The target was corrinoid adenosyltransferase.

Target sequence: MKIYTRAGDAGQTSLFGGRRVGKDDPRVEAYGAVDELNAVLGLAVAQLGGEEPTELLLRLQEDLFRLGADLATPGDAGRAGESRVRVSDDLVEALERAIDRYDAELPPLRQFILPGGTVAGATLHVARTVARRAERCTVALAAREQVNPAALRYLNRLSDLLFVLARWVNHRAGVAEVPWGSPPWRGPDGGGAASARGGKGAGEAGAGEASAS

Starting minibinder: MISLEEFKKGLEKLKDNFPDLAYMRKDEELLKELIEEFNKRGFPEEKYKDEEKLLSEILEAIFDYSKKENS

Co-folded model of the target and the binder:
Amino acid sequence: MKIYTRAGDAGQTSLFGGRRVGKDDPRVEAYGAVDELNAVLGLAVAQLGGEEPTELLLRLQEDLFRLGADLATPGDAGRAGESRVRVSDDLVEALERAIDRYDAELPPLRQFILPGGTVAGATLHVARTVARRAERCTVALAAREQVNPAALRYLNRLSDLLFVLARWVNHRAGVAEVPWGSPPWRGPDGGGAASARGGKGAGEAGAGEASAS
Amino acid sequence: MISLEEFKKGLEKLKDNFPDLAYMRKDEELLKELIEEFNKRGFPEEKYKDEEKLLSEILEAIFDYSKKENS
Repeated sequence: MKIYTRAGDAGQTSLFGGRRVGKDDPRVEAYGAVDELNAVLGLAVAQLGGEEPTELLLRLQEDLFRLGADLATPGDAGRAGESRVRVSDDLVEALERAIDRYDAELPPLRQFILPGGTVAGATLHVARTVARRAERCTVALAAREQVNPAALRYLNRLSDLLFVLARWVNHRAGVAEVPWGSPPWRGPDGGGAASARGGKGAGEAGAGEASAS
Repeated sequence: MISLEEFKKGLEKLKDNFPDLAYMRKDEELLKELIEEFNKRGFPEEKYKDEEKLLSEILEAIFDYSKKENS
């Protein structure tokens, strides 16, 4: 048996409840963005190699499966017997508790930072931006159809959590945030020993032998 | 010219695009410095009702602040 059916080759797909729509339908866009977000979290999990916050990310992936099903289920489907998994505010509150937990370990942030850091940290920044796009898609859907309001709150709060987790992963790895407007990166040979580059004044950028900038 | 409350409201509206601001708005000493940068820009108070322009000017003040700190 083949894994493909060709039913989608003309640019259409099915919603939960069986209604067929174009693949550019706002509901398809919304849950498609959630599917992408879930895949990005899976990439971050692979990059963490079992380290914290792997367990949290796996729970988020399970919750995103529910959110995807929620968004894929039209509010006007009308069938009382159909399985409809609606995200509740309990999940939003769980995100808030996670934010507070991880944020408590982070230093203050006084400037805009460039998103990046470790591979997992950078991936969590990507996940953050995908969550924001999923929220925008869901807002666009809500302008036309009934949408679970908790789904919007969840996506909004999730982007906040992913920013915190990206910072936290980098912080635990000892990778400093790069502020916007910092001096240009000079490469590994731009600095000598760490002590030679340790915040010294003018001219030090080219002086150190083993220092990094 | 701009009040602390008005500035904080502006930061709330900007934080969707700049998650860093969730941290900055909690730092009262930083907010004082950012408001000083905003006021130096001379954006007329009668134009504060134009939300798009006000938010743009708040953002520019934050960039000016960061540029000075990293010069």

All structures and binding changes here came from computer predictions, with no lab measurements.

The first variant combined N17D, Y23D and F63K, and it ranked higher than the start, becoming the working design. In binder helix 1, Asn17 had only grazed target Arg132, whereas Asp17 formed a salt bridge with it. In helix 2, Asp23 gave up tyrosine's hydrogen bond to target Asp103 and packing against Phe163, but paired with Arg167 and hydrogen-bonded to the Leu109 backbone. Binder Lys15 also gained a salt bridge to target Asp160, while Lys26 lost one to Asp103. The gains may have outweighed both placing Asp23 near the like-charged Asp103 and losing position 63's contact with target Phe112.

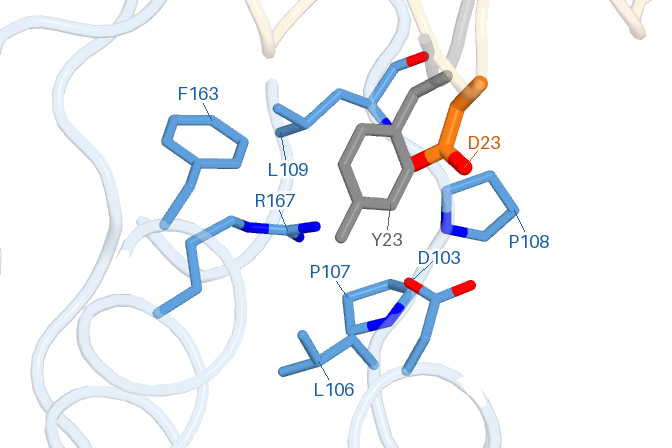
Y23D near target Asp103, Leu109 and Arg167, with the old side chain gray, the new one orange and target residues blue. These views use one predicted model apiece and draw its polar contacts as dashes; the text counts only contacts that most of the models share.

With K63F and S66Q, both in helix 4, the modelled interaction got stronger, and both were kept. Restoring Phe63 recovered the contact with target Phe112 alongside Trp180. Ser66 had only rested against target Gln111, but the longer Gln66 hydrogen-bonded to it and to the backbones of Phe112 and Trp180. An amide can both donate and accept hydrogen bonds, which suits exposed loop backbone, though either mutation could explain the gain.

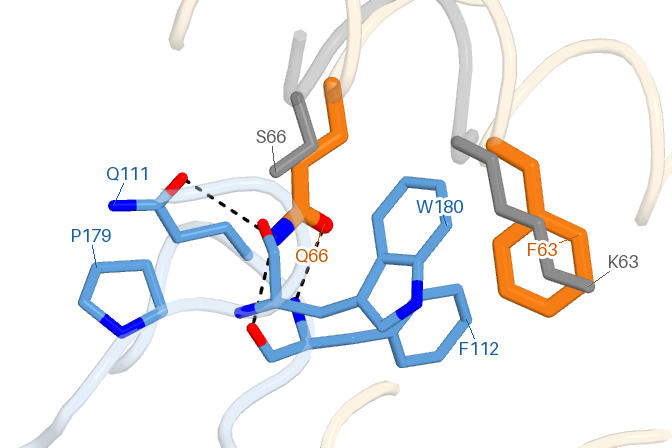
S66Q and K63F beside target Gln111, Phe112 and Trp180.

D23A with M24I underperformed the working design in silico. Ala23 still touched target Leu109 but could make neither the backbone hydrogen bond nor the Arg167 salt bridge. Ile24, also in helix 2, kept methionine's contacts with target Arg110 and Gln111, so the missing carboxylate seemed the likelier cost.

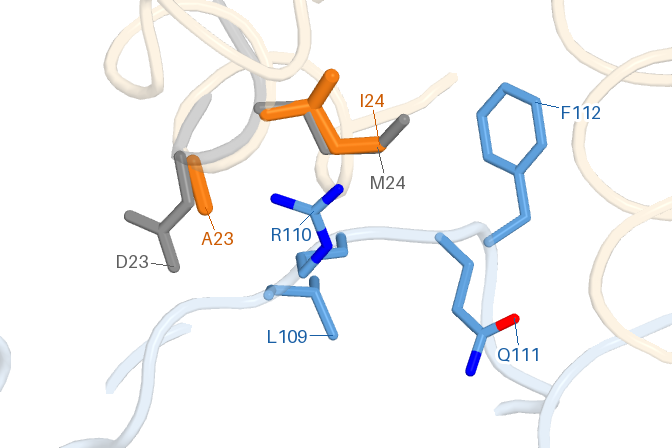
M24I and D23A near target Leu109 through Phe112, with the old binder overlaid on the new pose.

D20E and K68R together were expected to help and were carried forward. In helix 2, Glu20 retained aspartate's contact with target Phe112 and its hydrogen bond to the Ile113 backbone. One methylene longer, it also packed against Leu109, Gln111, Ile113 and Phe163. Position 68 made no lasting target contact with either side chain, which pointed to the better reach of Glu20.

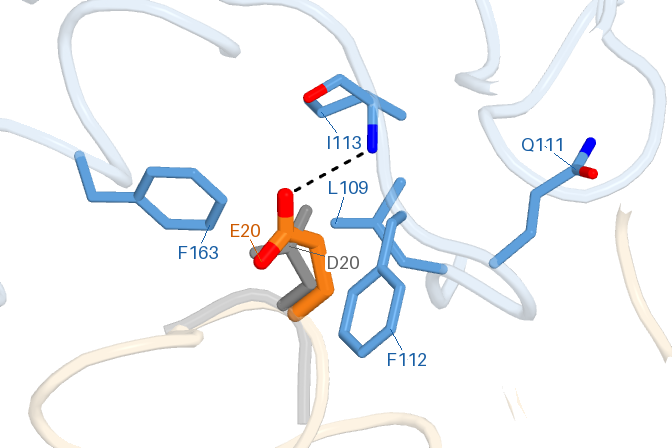
D20E among target Leu109, Phe112, Ile113 and Phe163.

A variant carrying D23W and Q66V ranked lower. Trp23 spread across target Leu109, Phe163 and Val164 and hydrogen-bonded to Asp103, but had no charge to pair with Arg167. Val66 lost all of glutamine's hydrogen bonds and touched only target Phe112. Added hydrophobic surface apparently could not replace those polar links.

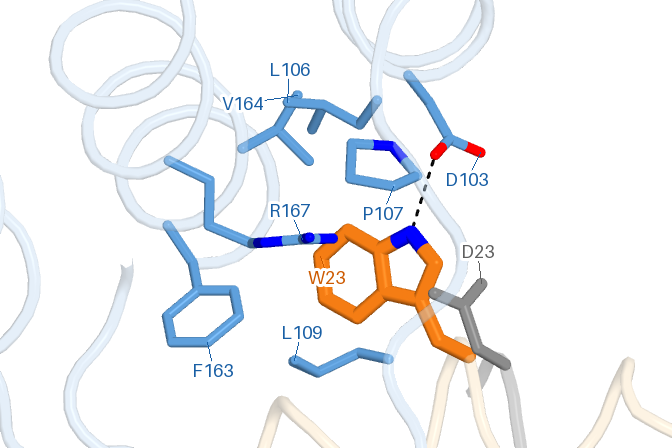
D23W beside target Asp103, Leu109, Phe163 and Arg167.

D27K plus N70R made the modelled interaction far weaker. Asp27, in a binder loop, had paired with target Arg110, and Asn70 in helix 4 had hydrogen-bonded to target Gln111 and the Trp180 backbone. The variant could not be placed reliably, so its contacts were unknown, but lysine facing arginine would plausibly turn attraction into repulsion.

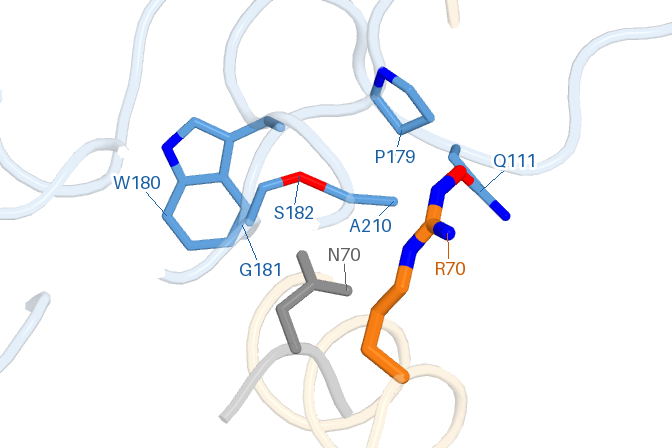
N70R near target Gln111, Trp180 and Gly181.

Q66I and R68K ranked much lower. Ile66 still lay against target Phe112 and Trp180, but its hydrocarbon side chain offered no hydrogen bonds, and binder Leu59 slipped off Phe112. Since position 68 again had no stable contact, losing the Gln66 amide was the probable cause.

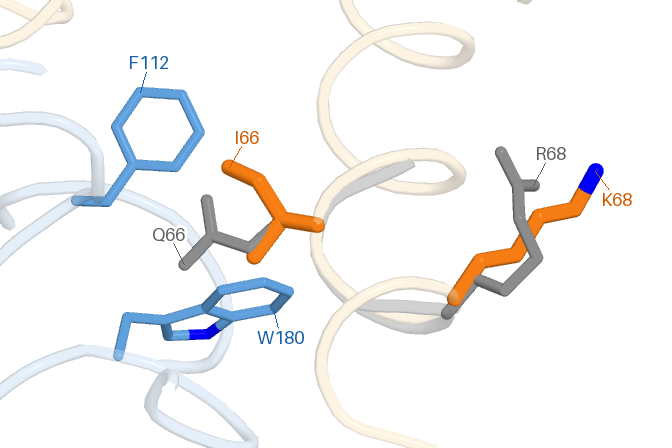
Q66I and R68K with target Phe112 and Trp180, the old binder superimposed on the new pose.

Pairing D16M with P19V was expected to hurt badly. Asp16 in helix 1 had used its backbone to hydrogen-bond to target Arg132, and Pro19 had sat against target Phe163. No dependable pose emerged to explain the drop, although replacing the proline at the start of helix 2 might have disturbed the local shape.

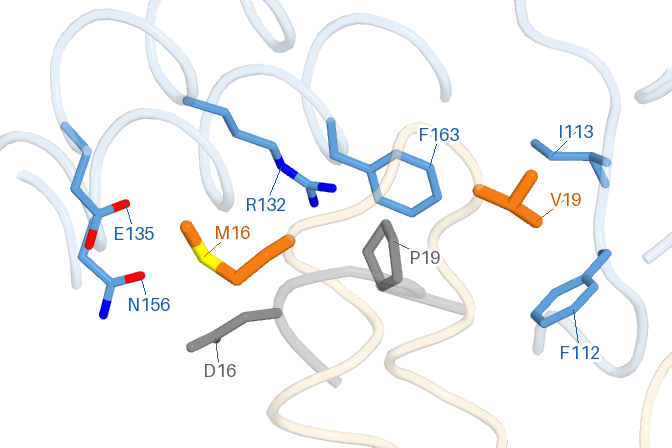
D16M and P19V near target Arg132 and Phe163.

M24R with L59F underperformed heavily in silico. Met24 had lain along target Arg110 and Gln111, while Leu59 in helix 4 had touched target Phe112. The new binding geometry was uncertain, leaving repulsion from Arg110 and crowding around Phe112 as possibilities.

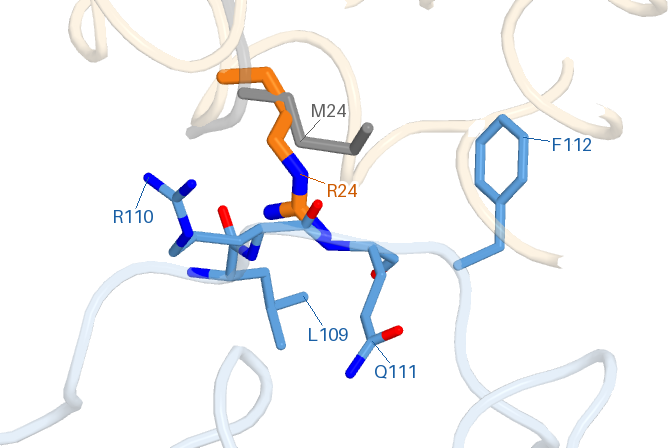
M24R beside target Arg110 and Gln111, with the variant overlaid on the earlier pose.

D23Y and I62A left the ranking about unchanged, so the working design stayed. Tyr23 replaced aspartate's salt bridge and backbone bond with hydrogen bonds to target Asp103 and Arg167, plus packing against Phe163. Ala62 in helix 4 still reached target Phe112, but binder Gln66 lost its hydrogen bond to target Gln111, and Asn70 its bond to Trp180. Gains and losses may have cancelled.

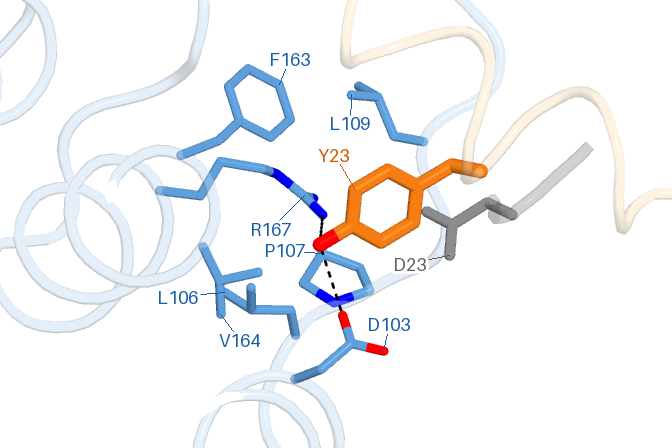
D23Y among target Asp103, Leu109, Phe163 and Arg167.

The F18Y and M24F variant outperformed the working design in silico and replaced it. Loop residue 18 contacted target Phe112 with either ring. Phe24 kept methionine's contacts with target Arg110 and Gln111 and added Leu109 and Phe112, while binder Glu20 let go of Gln111. A flat ring covering more of this target loop was the likelier benefit, though the mutations were not separated here.

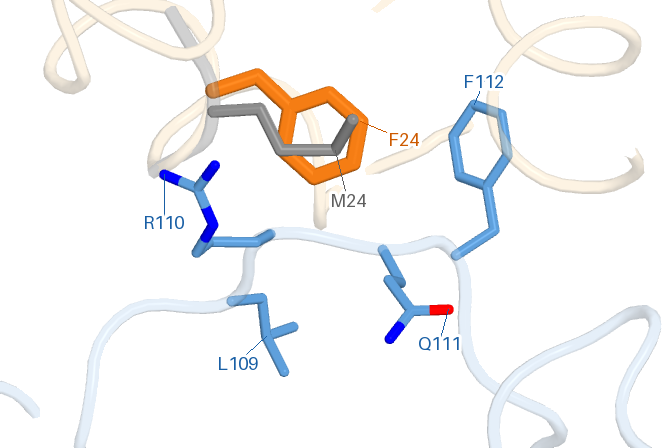
M24F against target Leu109, Arg110, Gln111 and Phe112.

After D16L and F24W, the modelled interaction got much weaker. No trustworthy pose showed what became of Asp16's backbone bond to target Arg132 or Phe24's fit along the loop. Tryptophan may have been too bulky, or a hydrophobic residue at 16 poorly tolerated, as the D16M variant also suggested.

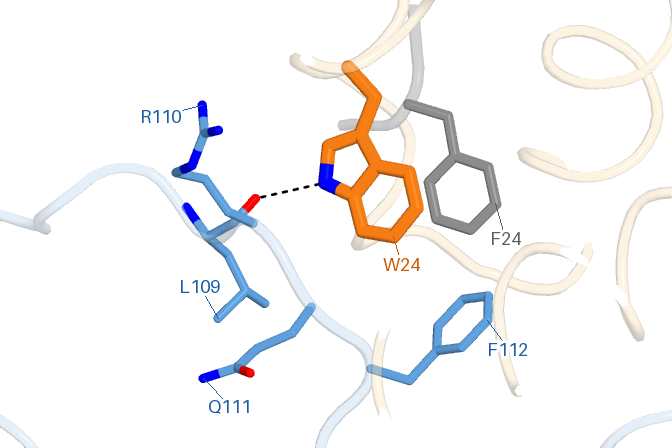
F24W beside target Leu109 through Phe112.

D23I, F24H and Q66S together ranked far lower, with no reliable placement on the target. Isoleucine could not reproduce the salt bridge to target Arg167, histidine made the loop-covering ring more polar, and serine probably lacked glutamine's reach to the target backbone. Any of these could have contributed.

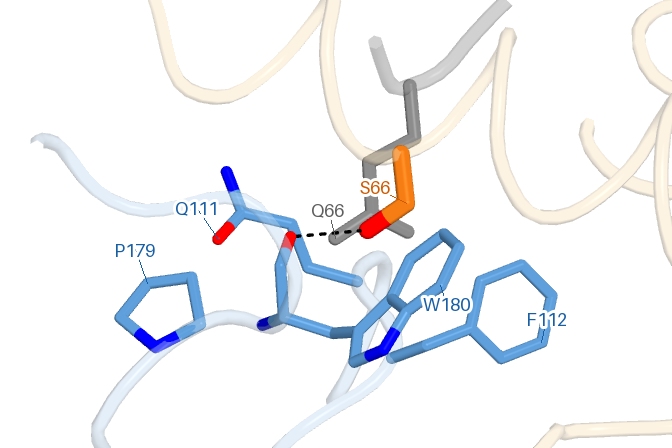
Q66S near target Gln111, Phe112 and Trp180.

Q66H and N70M were expected to hurt substantially. His66 preserved the hydrogen bond to target Gln111 but not those to the Phe112 and Trp180 backbones. Met70 lost asparagine's bonds to target Gln111 and Trp180 and merely brushed the surface. Holding Gln111 alone appeared insufficient to anchor this end of helix 4.

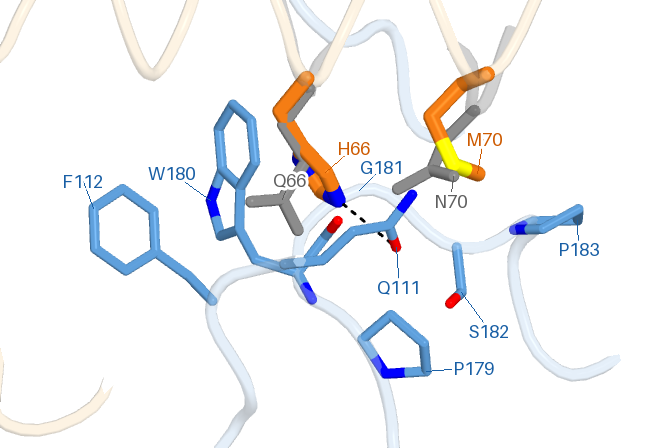
Q66H and N70M with target Gln111, Phe112 and Pro179 through Pro183.

L21M plus K26L underperformed by a wide margin in silico. In helix 2 of the working design, Leu21 touched target Phe112, and Lys26 was again paired with target Asp103. The variant's pose was unresolved, but Leu26 removed a positive charge that may have eased the closeness of binder Asp23 to Asp103.

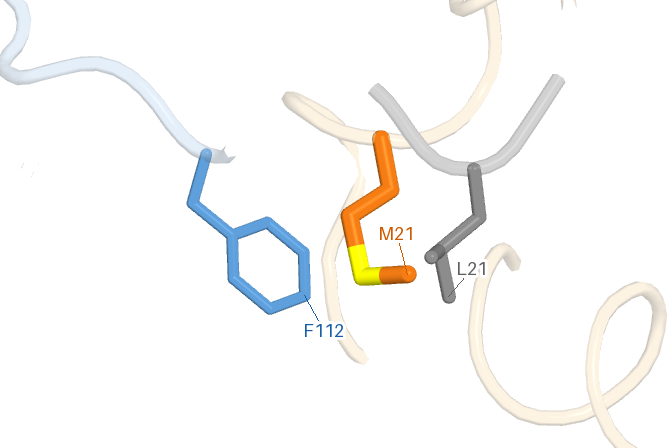
L21M beside target Phe112, with the variant superimposed on the earlier pose.

The modelled interaction also weakened sharply with E20D, L30R and L59I. Glu20 had reached target Leu109 and Phe163, Leu30 in helix 3 had leaned on target Arg110, and Leu59 on Phe112. Without a credible new pose, shorter reach, arginine facing arginine and altered branching all remained guesses.

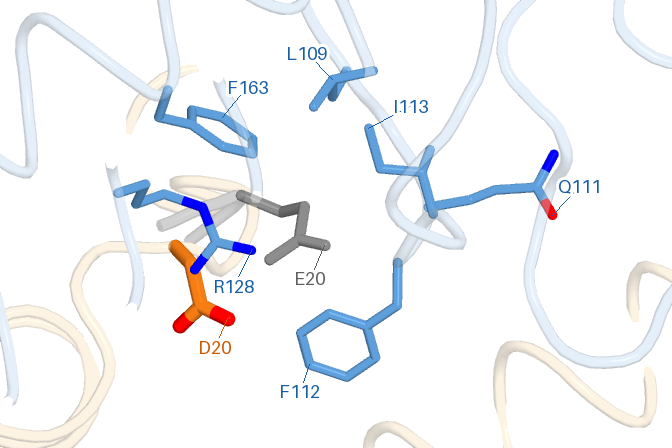
E20D near target Phe112, Ile113 and Phe163, with the variant placed on the earlier pose.

E20D combined with D23L ranked much lower. Asp20 kept the hydrogen bond to the target Ile113 backbone but stopped packing against that residue. Leu23 touched target Leu109 and Phe163 while giving up the Arg167 salt bridge and Leu109 backbone bond. Removing the like charge near Asp103 apparently did not compensate.

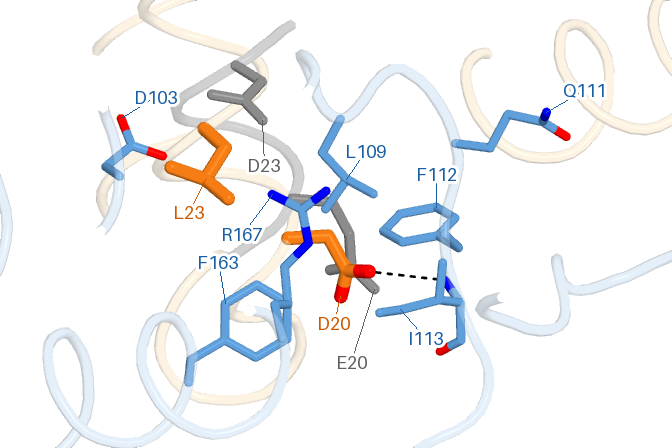
E20D and D23L among target Asp103, Leu109, Ile113 and Arg167.

D17P with F24M greatly underperformed in silico. Pro17 scarcely reached target Arg132, losing the salt bridge, and may have strained helix 1. Met24 surrendered phenylalanine's contacts with target Leu109 and Phe112, so both mutations undid contacts gained earlier.

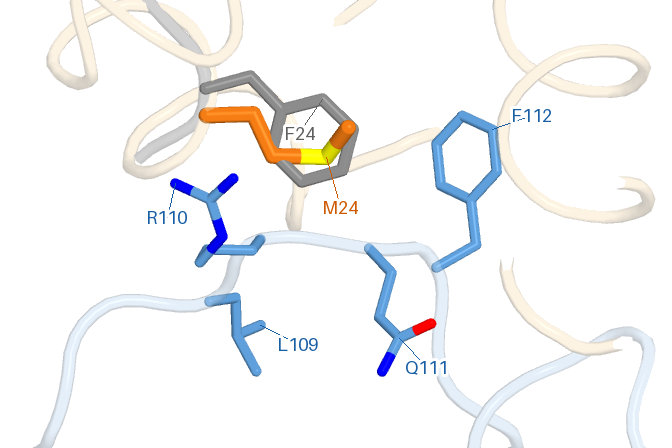
F24M along target Leu109 through Phe112.

The best design was the one produced by F18Y and M24F. It carried N17D, F18Y, D20E, Y23D, M24F, S66Q and K68R, ranked far higher than the start, and had a confidently predicted interface.

Final minibinder: MISLEEFKKGLEKLKDDYPELADFRKDEELLKELIEEFNKRGFPEEKYKDEEKLLSEILEAIFDYQKRENS

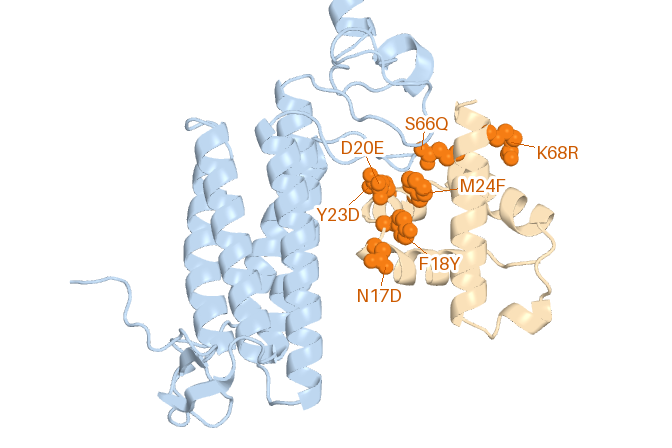
The final complex, with the target pale blue, the binder pale orange and side chains that differ from the start as orange spheres.

The predictions favored a binder that surrounded target Phe112 with aromatic and aliphatic side chains at positions 18, 21, 24, 59, 62 and 63, with Phe24 covering the adjoining loop and Phe63 also meeting Trp180. They also favored polar groups that reached target backbone: Glu20 to Ile113, Gln66 to Phe112 and Trp180, and Asn70 to Trp180. Around these, binder Asp17, Asp23 and Asp27 matched target Arg132, Arg167 and Arg110, while Lys15 and Lys26 matched Asp160 and Asp103. Tyrosine, which could also bond to Arg167, looked like a workable alternative at 23.

Because mutations always came in groups, the cautions for single positions were inferences. The predictions disfavored variants that replaced the amides at 66 and 70, shortened Glu20, put positive charges near target Arg110, replaced Phe24, or placed hydrophobic side chains where Asp16, Asp17, Asp23 or Lys26 had been.